# Side-chain recognition between a minibinder and SoxR

The target was SoxR, a redox-sensitive transcriptional activator from Pseudomonadota.

Target sequence: MTVDKTRPLSVGAIAQRSGVAVSTIHFYEAKGLIKGERTAGNQRRYPRSVLRRIAIIRTAQYVGLSLSELKDFLDRIPEGPVTSTDWRRLSAEWSTLLNERIASLMRLRDRLETCIGCGCIVDRRAKRTPLAG

Starting minibinder, 65 residues: MTYEERLQGMTRGDLVAHLQVLLLSTGIPIDDNQQDEDADNMTMEQLRAEARKLYARFQEMKRQQ

Folding the sequences together gives this model.
Amino acid sequence: MTVDKTRPLSVGAIAQRSGVAVSTIHFYEAKGLIKGERTAGNQRRYPRSVLRRIAIIRTAQYVGLSLSELKDFLDRIPEGPVTSTDWRRLSAEWSTLLNERIASLMRLRDRLETCIGCGCIVDRRAKRTPLAG
Amino acid sequence: MTYEERLQGMTRGDLVAHLQVLLLSTGIPIDDNQQDEDADNMTMEQLRAEARKLYARFQEMKRQQ
């Protein structure tokens, strides 16, 4: 007896496996981040690759990637089997997205520190310091 | 919070999502159907063990940059 592990999953099965609510899955689909198909009985079914997409979406939202950046990345993931070469490319692109987000946050921090260093914050601290002089 | 404390606080769904991102971040190719079947058959302790292994690999990759 062969278990067909390629059978698409119900929205409930996706929710249970991915740890997100059914409403969140509907939201992702409405935003074009994941795609399901309707059965003859008008039920949504999803390939197991959607589990990986959801994991990526959750992480991207946590670190604050834009929906545009996220959608562009997700659209480059092949619909069929992912080869070792594809995995290497996707891993590199994922790392680039995260590194660019880190760099963006560091630039923000550096601009704030530059403002502090330019004297507007230091001047306030100096005026607040009770010095005899 | 330590990594171990974070793992202990994760739900099953959180752990599975964490593993998926670790696999992507380390460039380890997987078959999505096989990964789902494997994860579905793992206990929480087994999922945490996989996460620790992949996280160590991820840290080693970062050290080599």

The site on SoxR was largely helical. Target residues A55, I56, W87, L90 and W94 formed a nonpolar patch, accompanied by the basic side chains of K5, R17, R48, R52 and R58. The binder met the patch with helix 2 and the following loop, while helix 3 faced most of the basic residues.

All structures and binding effects were computed, not measured. Each round made one change to the reference, meaning the best design up to that point.

## 1. D40Q

D40Q, in binder helix 3, gave a much higher predicted affinity and was carried forward. The aspartate had only grazed target R17, whereas glutamine packed against it. The longer, neutral side chain probably reached the arginine more easily.

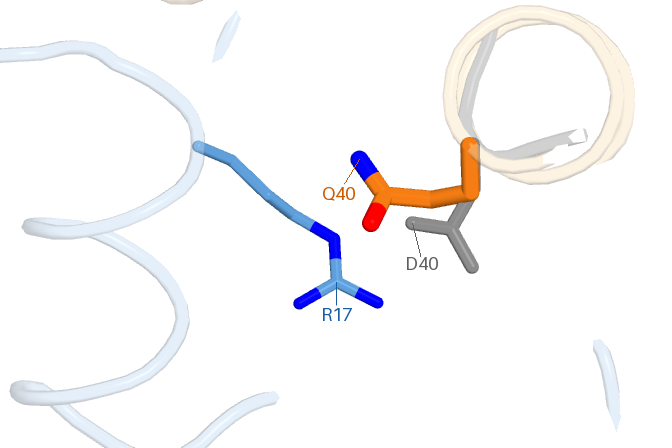
D40Q beside target R17, with the old side chain in gray, the new one in orange and the target in blue. The close-ups each come from a single predicted structure, whose polar contacts are dashed; the text goes by what most predictions agree on, which may be fewer bonds.

## 2. L24K

With L24K, in helix 2, predicted affinity was far lower. Leucine had lain against target I56, F73, W87, L90 and W94, its backbone hydrogen-bonded to S91. The variant could not be placed reliably, plausibly because burying a charge in this patch is costly.

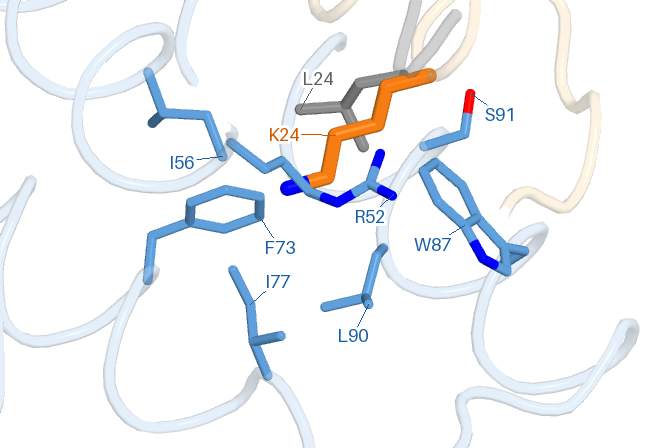
L24K laid onto the reference pose, among target I56, F73, W87 and L90.

## 3. L24V

L24V lowered predicted affinity. Valine kept the backbone hydrogen bond to target S91 and the packing on W87 and W94, but lost I56, F73 and L90. One carbon shorter than leucine, it apparently could not span the patch.

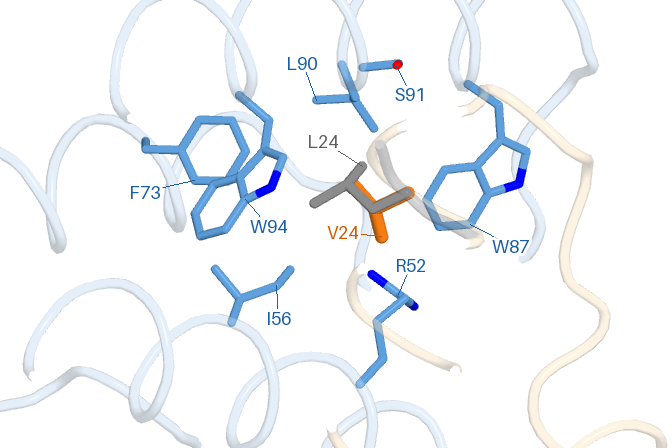
L24V with target I56, F73, W87, L90, S91 and W94.

## 4. V21I

V21I, in helix 2, raised predicted affinity and joined D40Q in the reference. Isoleucine retained valine's contacts with target A55, T59 and W94 and also reached I56. The extra carbon likely covered more nonpolar surface while preserving the branched shape.

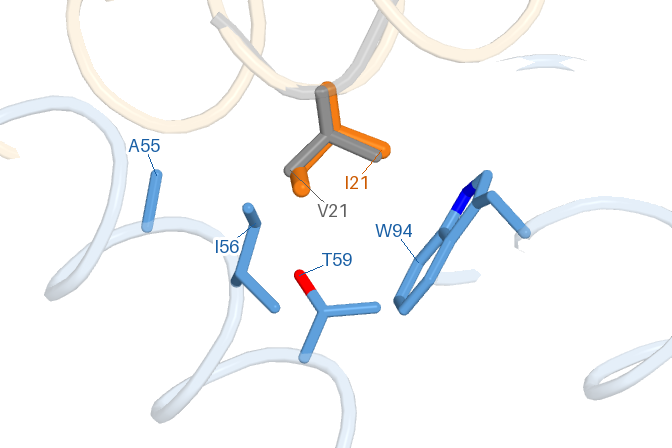
V21I with target A55, I56, T59 and W94.

## 5. R6T

After R6T, in helix 1, predicted affinity was lower. Neither side chain made a lasting contact with SoxR, and the only gain was packing between binder E37 and target K5. The contacts did not explain the decline.

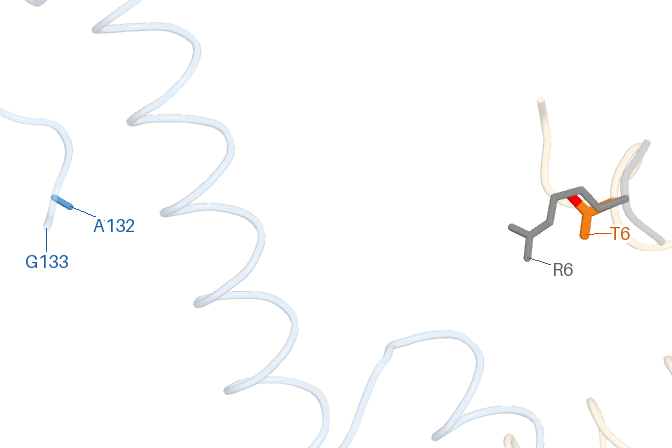
R6T with target A132 and G133.

## 6. D36Y

D36Y, in helix 3, sharply lowered predicted affinity. Aspartate had packed against target R17, R48 and L51 and formed salt bridges with both arginines. No dependable pose emerged for the variant, whose bulky, neutral ring presumably could not replace that charge pairing.

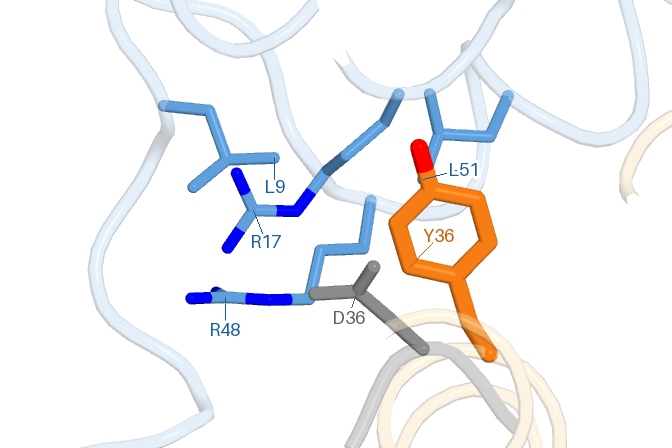
D36Y laid onto the reference pose, near target L9, R17, R48 and L51.

## 7. L24F

The L24F variant had a lower predicted affinity than the reference. Phenylalanine kept leucine's contacts with target I56, F73, L90, S91 and W94 and touched W87 as well. Lost contacts were thus no explanation, although the flat, rigid ring may have fitted less comfortably.

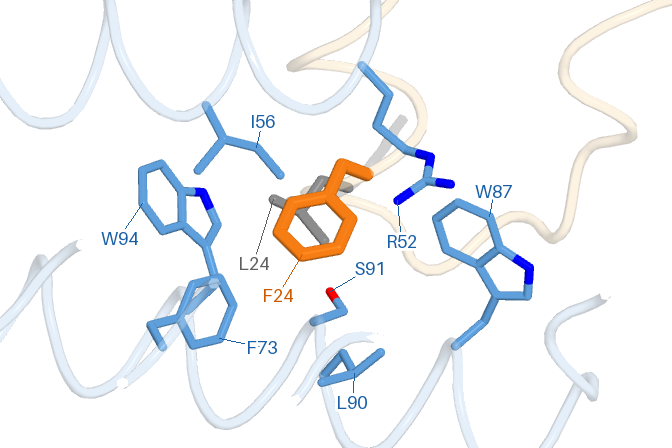
L24F among target I56, F73, W87, L90 and W94.

## 8. A17M

With A17M, in helix 2, predicted affinity was higher, and this variant became the reference. Alanine had touched only target A55, while methionine also reached S18, L51, I54 and R58. Its long, flexible chain seemed to fill space that a methyl group had left empty.

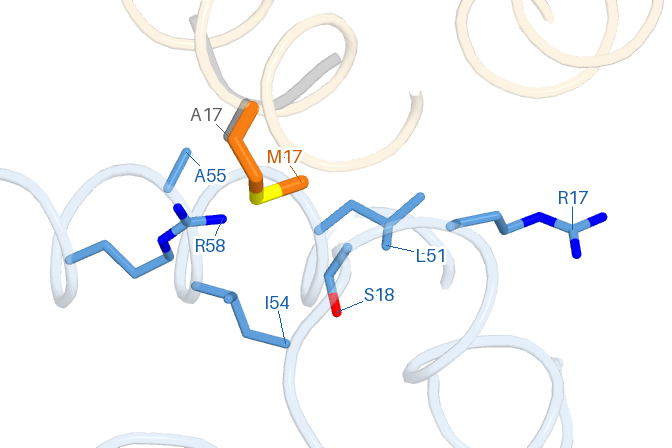
A17M with target S18, L51, I54, A55 and R58.

## 9. L24M

L24M left predicted affinity lower. Methionine held on to target W87, L90, S91 and W94, but exchanged I56 for R52 and F73. A flexible, unbranched chain may have matched this patch less well than compact leucine.

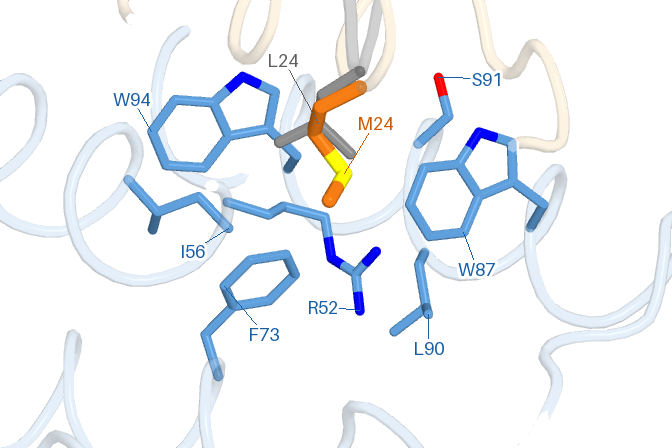
L24M with target R52, I56, F73, W87, L90 and W94.

## 10. M17L

For M17L, predicted affinity was much lower. Of methionine's partners, leucine kept only target A55, and the binder shifted. Binder Q20 and I21 lost target A55, and I21 also left target I56 for W87, while binder L24 met target V82 and S84. Methionine's reach may have helped to position helix 2.

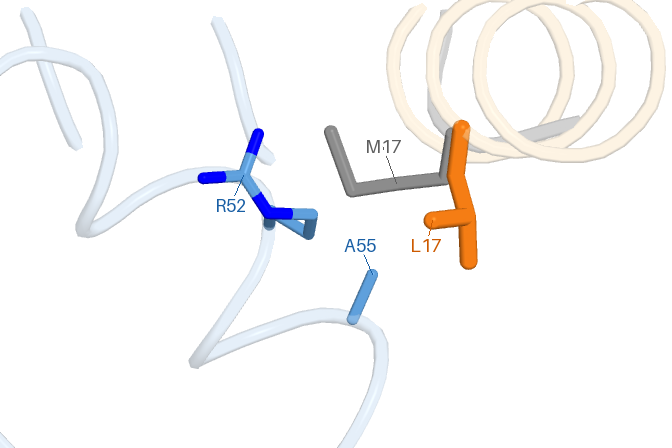
M17L near target R52 and A55, with the old binder laid onto the new pose.

## 11. D32A

D32A, in helix 3, brought a far lower predicted affinity. Aspartate had rested against target R48 and S49 and formed a salt bridge with R52. With alanine the binding arrangement was uncertain, suggesting that the carboxylate had served as an anchor.

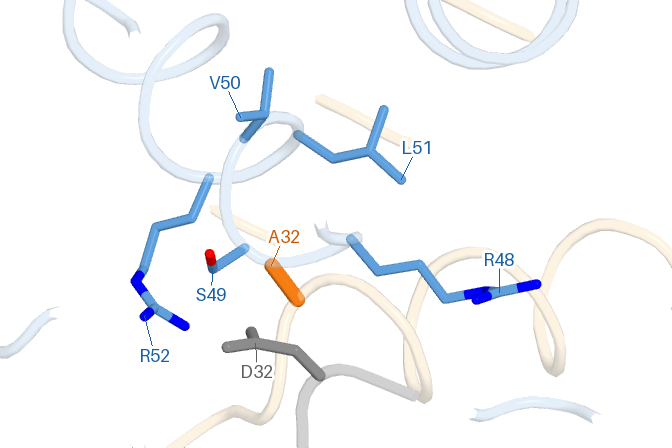
D32A laid onto the reference pose, near target R48, S49 and R52.

## 12. A39T

A39T, in helix 3, left predicted affinity essentially unchanged and was not kept. Neither alanine nor threonine touched SoxR consistently, so the added hydroxyl and methyl groups probably had little to act on.

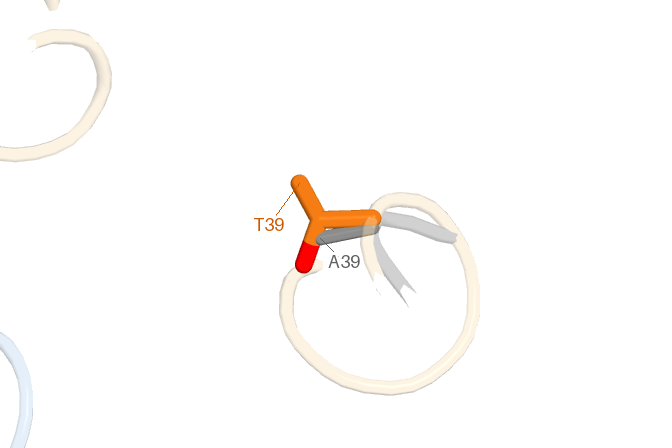
A39T, with no target residue close enough to be drawn.

## 13. L24Y

With L24Y, predicted affinity fell steeply. Tyrosine kept target I56, W87 and L90 and added R52 and I77, but lost W94 and the backbone hydrogen bond to S91. Binder S25 also lost its hydrogen bond to target W94, and binder I30 its packing on target W87. The large, polar-tipped ring apparently disturbed its neighbours.

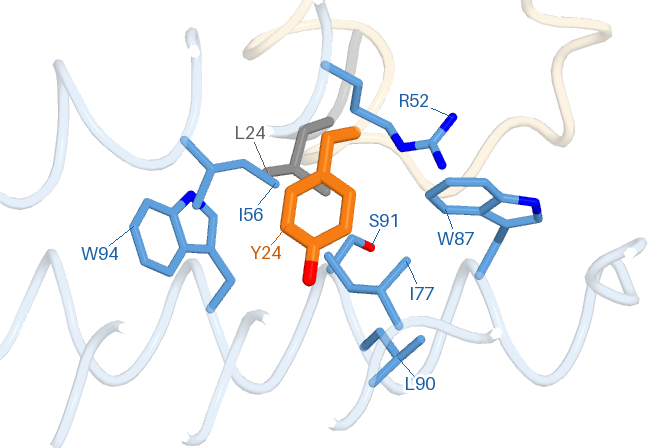
L24Y among target R52, I56, I77, W87, L90, S91 and W94.

## 14. L24P

L24P gave a lower predicted affinity. Of leucine's partners, proline retained only target W87. Binder Q20 traded target A55 for L51 and hydrogen bonds to R52, while binder I21 and S25 lost target T59 and W94, respectively. Proline is short and lacks a backbone NH, so it may have both underfilled the patch and distorted helix 2.

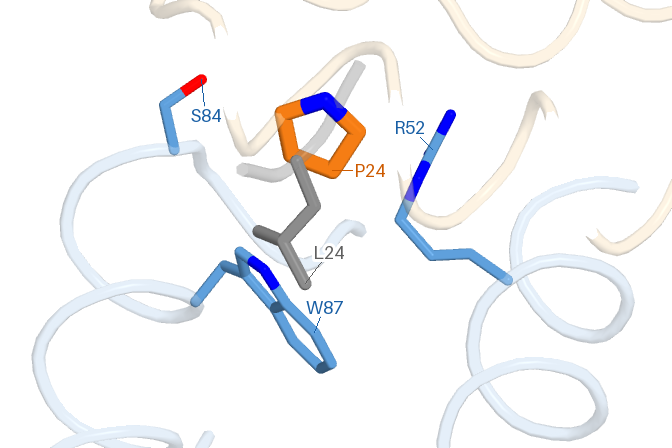
L24P near target R52, S84 and W87, with the old binder laid onto the new pose.

## 15. L23R

L23R, in helix 2, made predicted affinity much lower. Leucine had merely brushed target W87, yet the variant had no trustworthy pose. So slight a contact did not explain the loss, though added positive charge may have been unwelcome at an arginine-rich site.

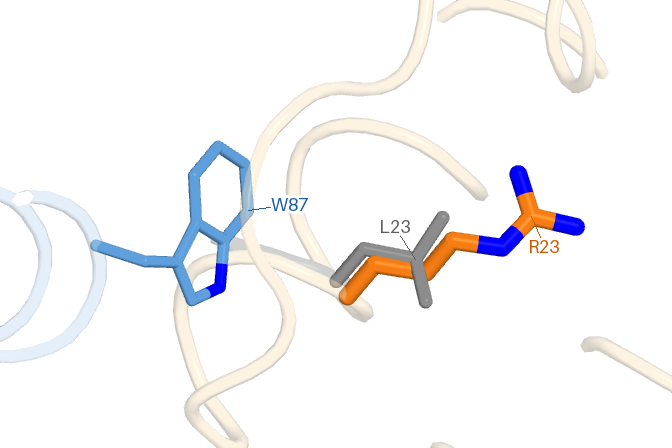
L23R laid onto the reference pose, beside target W87.

## 16. M17W

The M17W variant had a far lower predicted affinity. Tryptophan kept target A55 but exchanged S18, L51, I54 and R58 for R52, I56 and W87. The binder shifted, and its Q20 lost target R52 and A55. As with leucine, hydrophobicity seemed insufficient without methionine's slender shape.

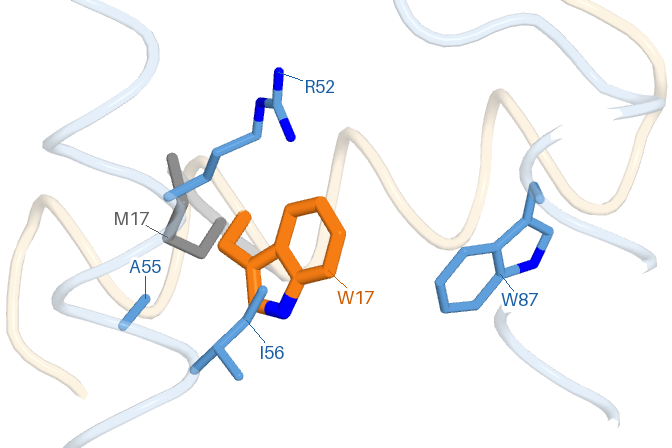
M17W near target R52, A55, I56 and W87, with the old binder laid onto the new pose.

## 17. D32Q

D32Q greatly lowered predicted affinity. Aspartate had paired with target R52 and packed on R48 and S49, whereas the glutamine variant could not be positioned with confidence. Together with D32A, this pointed to a need for negative charge that a polar amide did not meet.

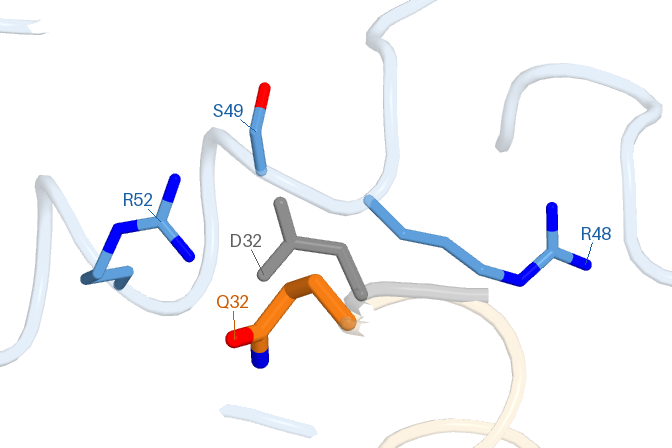
D32Q laid onto the reference pose, near target R48, S49 and R52.

## 18. Q20D

After Q20D, in helix 2, predicted affinity was much lower. Glutamine's packing on target R52 and A55 gave way to a salt bridge with R52. Binder I21 and L24 gained contacts, but binder D14 lost its salt bridge to target R58, and binder M17 lost target S18 and L51. The new ion pair seemed to come at the expense of the helix's wider fit.

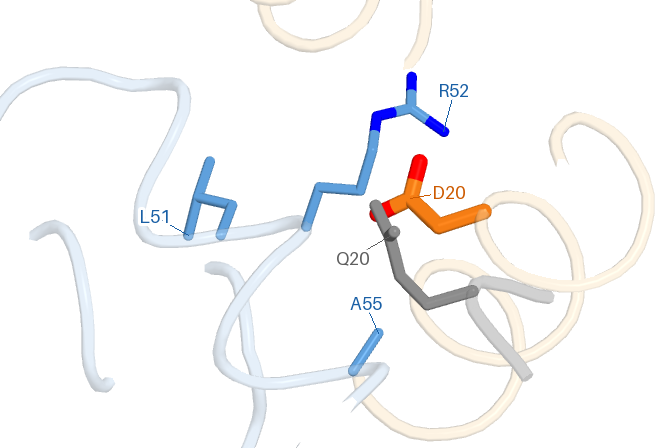
Q20D with target L51, R52 and A55.

## 19. Q34F

Q34F, in helix 3, resulted in a far lower predicted affinity. Glutamine had hydrogen-bonded to target K5, and the variant yielded no reliable pose. Phenylalanine cannot form that bond, which may have contributed.

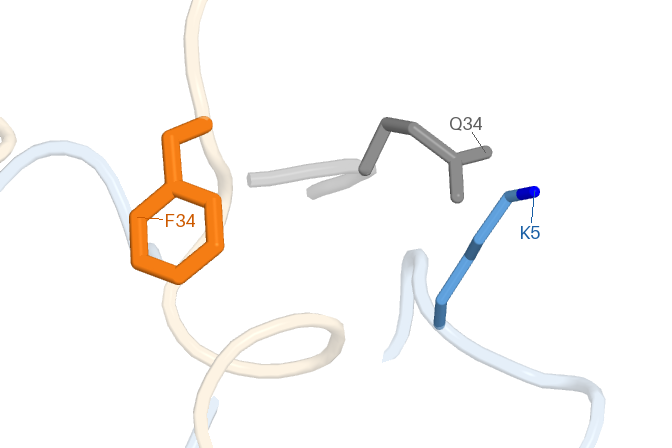
Q34F laid onto the reference pose, beside target K5.

## The final design and what SoxR asks of a binder

The best design was D40Q/V21I/A17M, the reference since round 8. Its predicted affinity was much higher than that of the starting design, and its interface was modelled with confidence.

Final sequence: MTYEERLQGMTRGDLVMHLQILLLSTGIPIDDNQQDEDAQNMTMEQLRAEARKLYARFQEMKRQQ

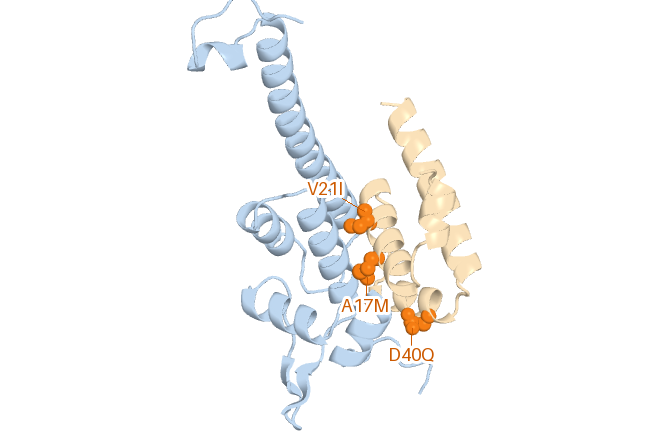
The final complex, with SoxR in pale blue, the binder in pale orange and the side chains of D40Q/V21I/A17M as orange spheres.

On helix 2, the predictions favored nonpolar side chains of particular shapes: slender methionine at binder position 17 against target L51, I54 and A55, isoleucine at 21 against target A55, I56 and T59, and leucine at 24 among target I56, W87, L90 and W94. Leucine outranked every replacement tried there, with lysine and tyrosine the most costly.

Toward the basic residues, the predictions favored aspartate at binder positions 32 and 36, paired with target R52 and with R17 and R48, respectively. Glutamine was preferred at binder positions 20, 34 and 40, and at 20 and 40 it outranked aspartate despite a neighbouring target arginine.

The predictions argued against removing the acids at 32 and 36, placing positive charge at 23 or 24, and introducing aromatic rings at 17, 24, 34 or 36. They also favored keeping binder R6 and L23, so scant contact with the target did not make a position safe to change.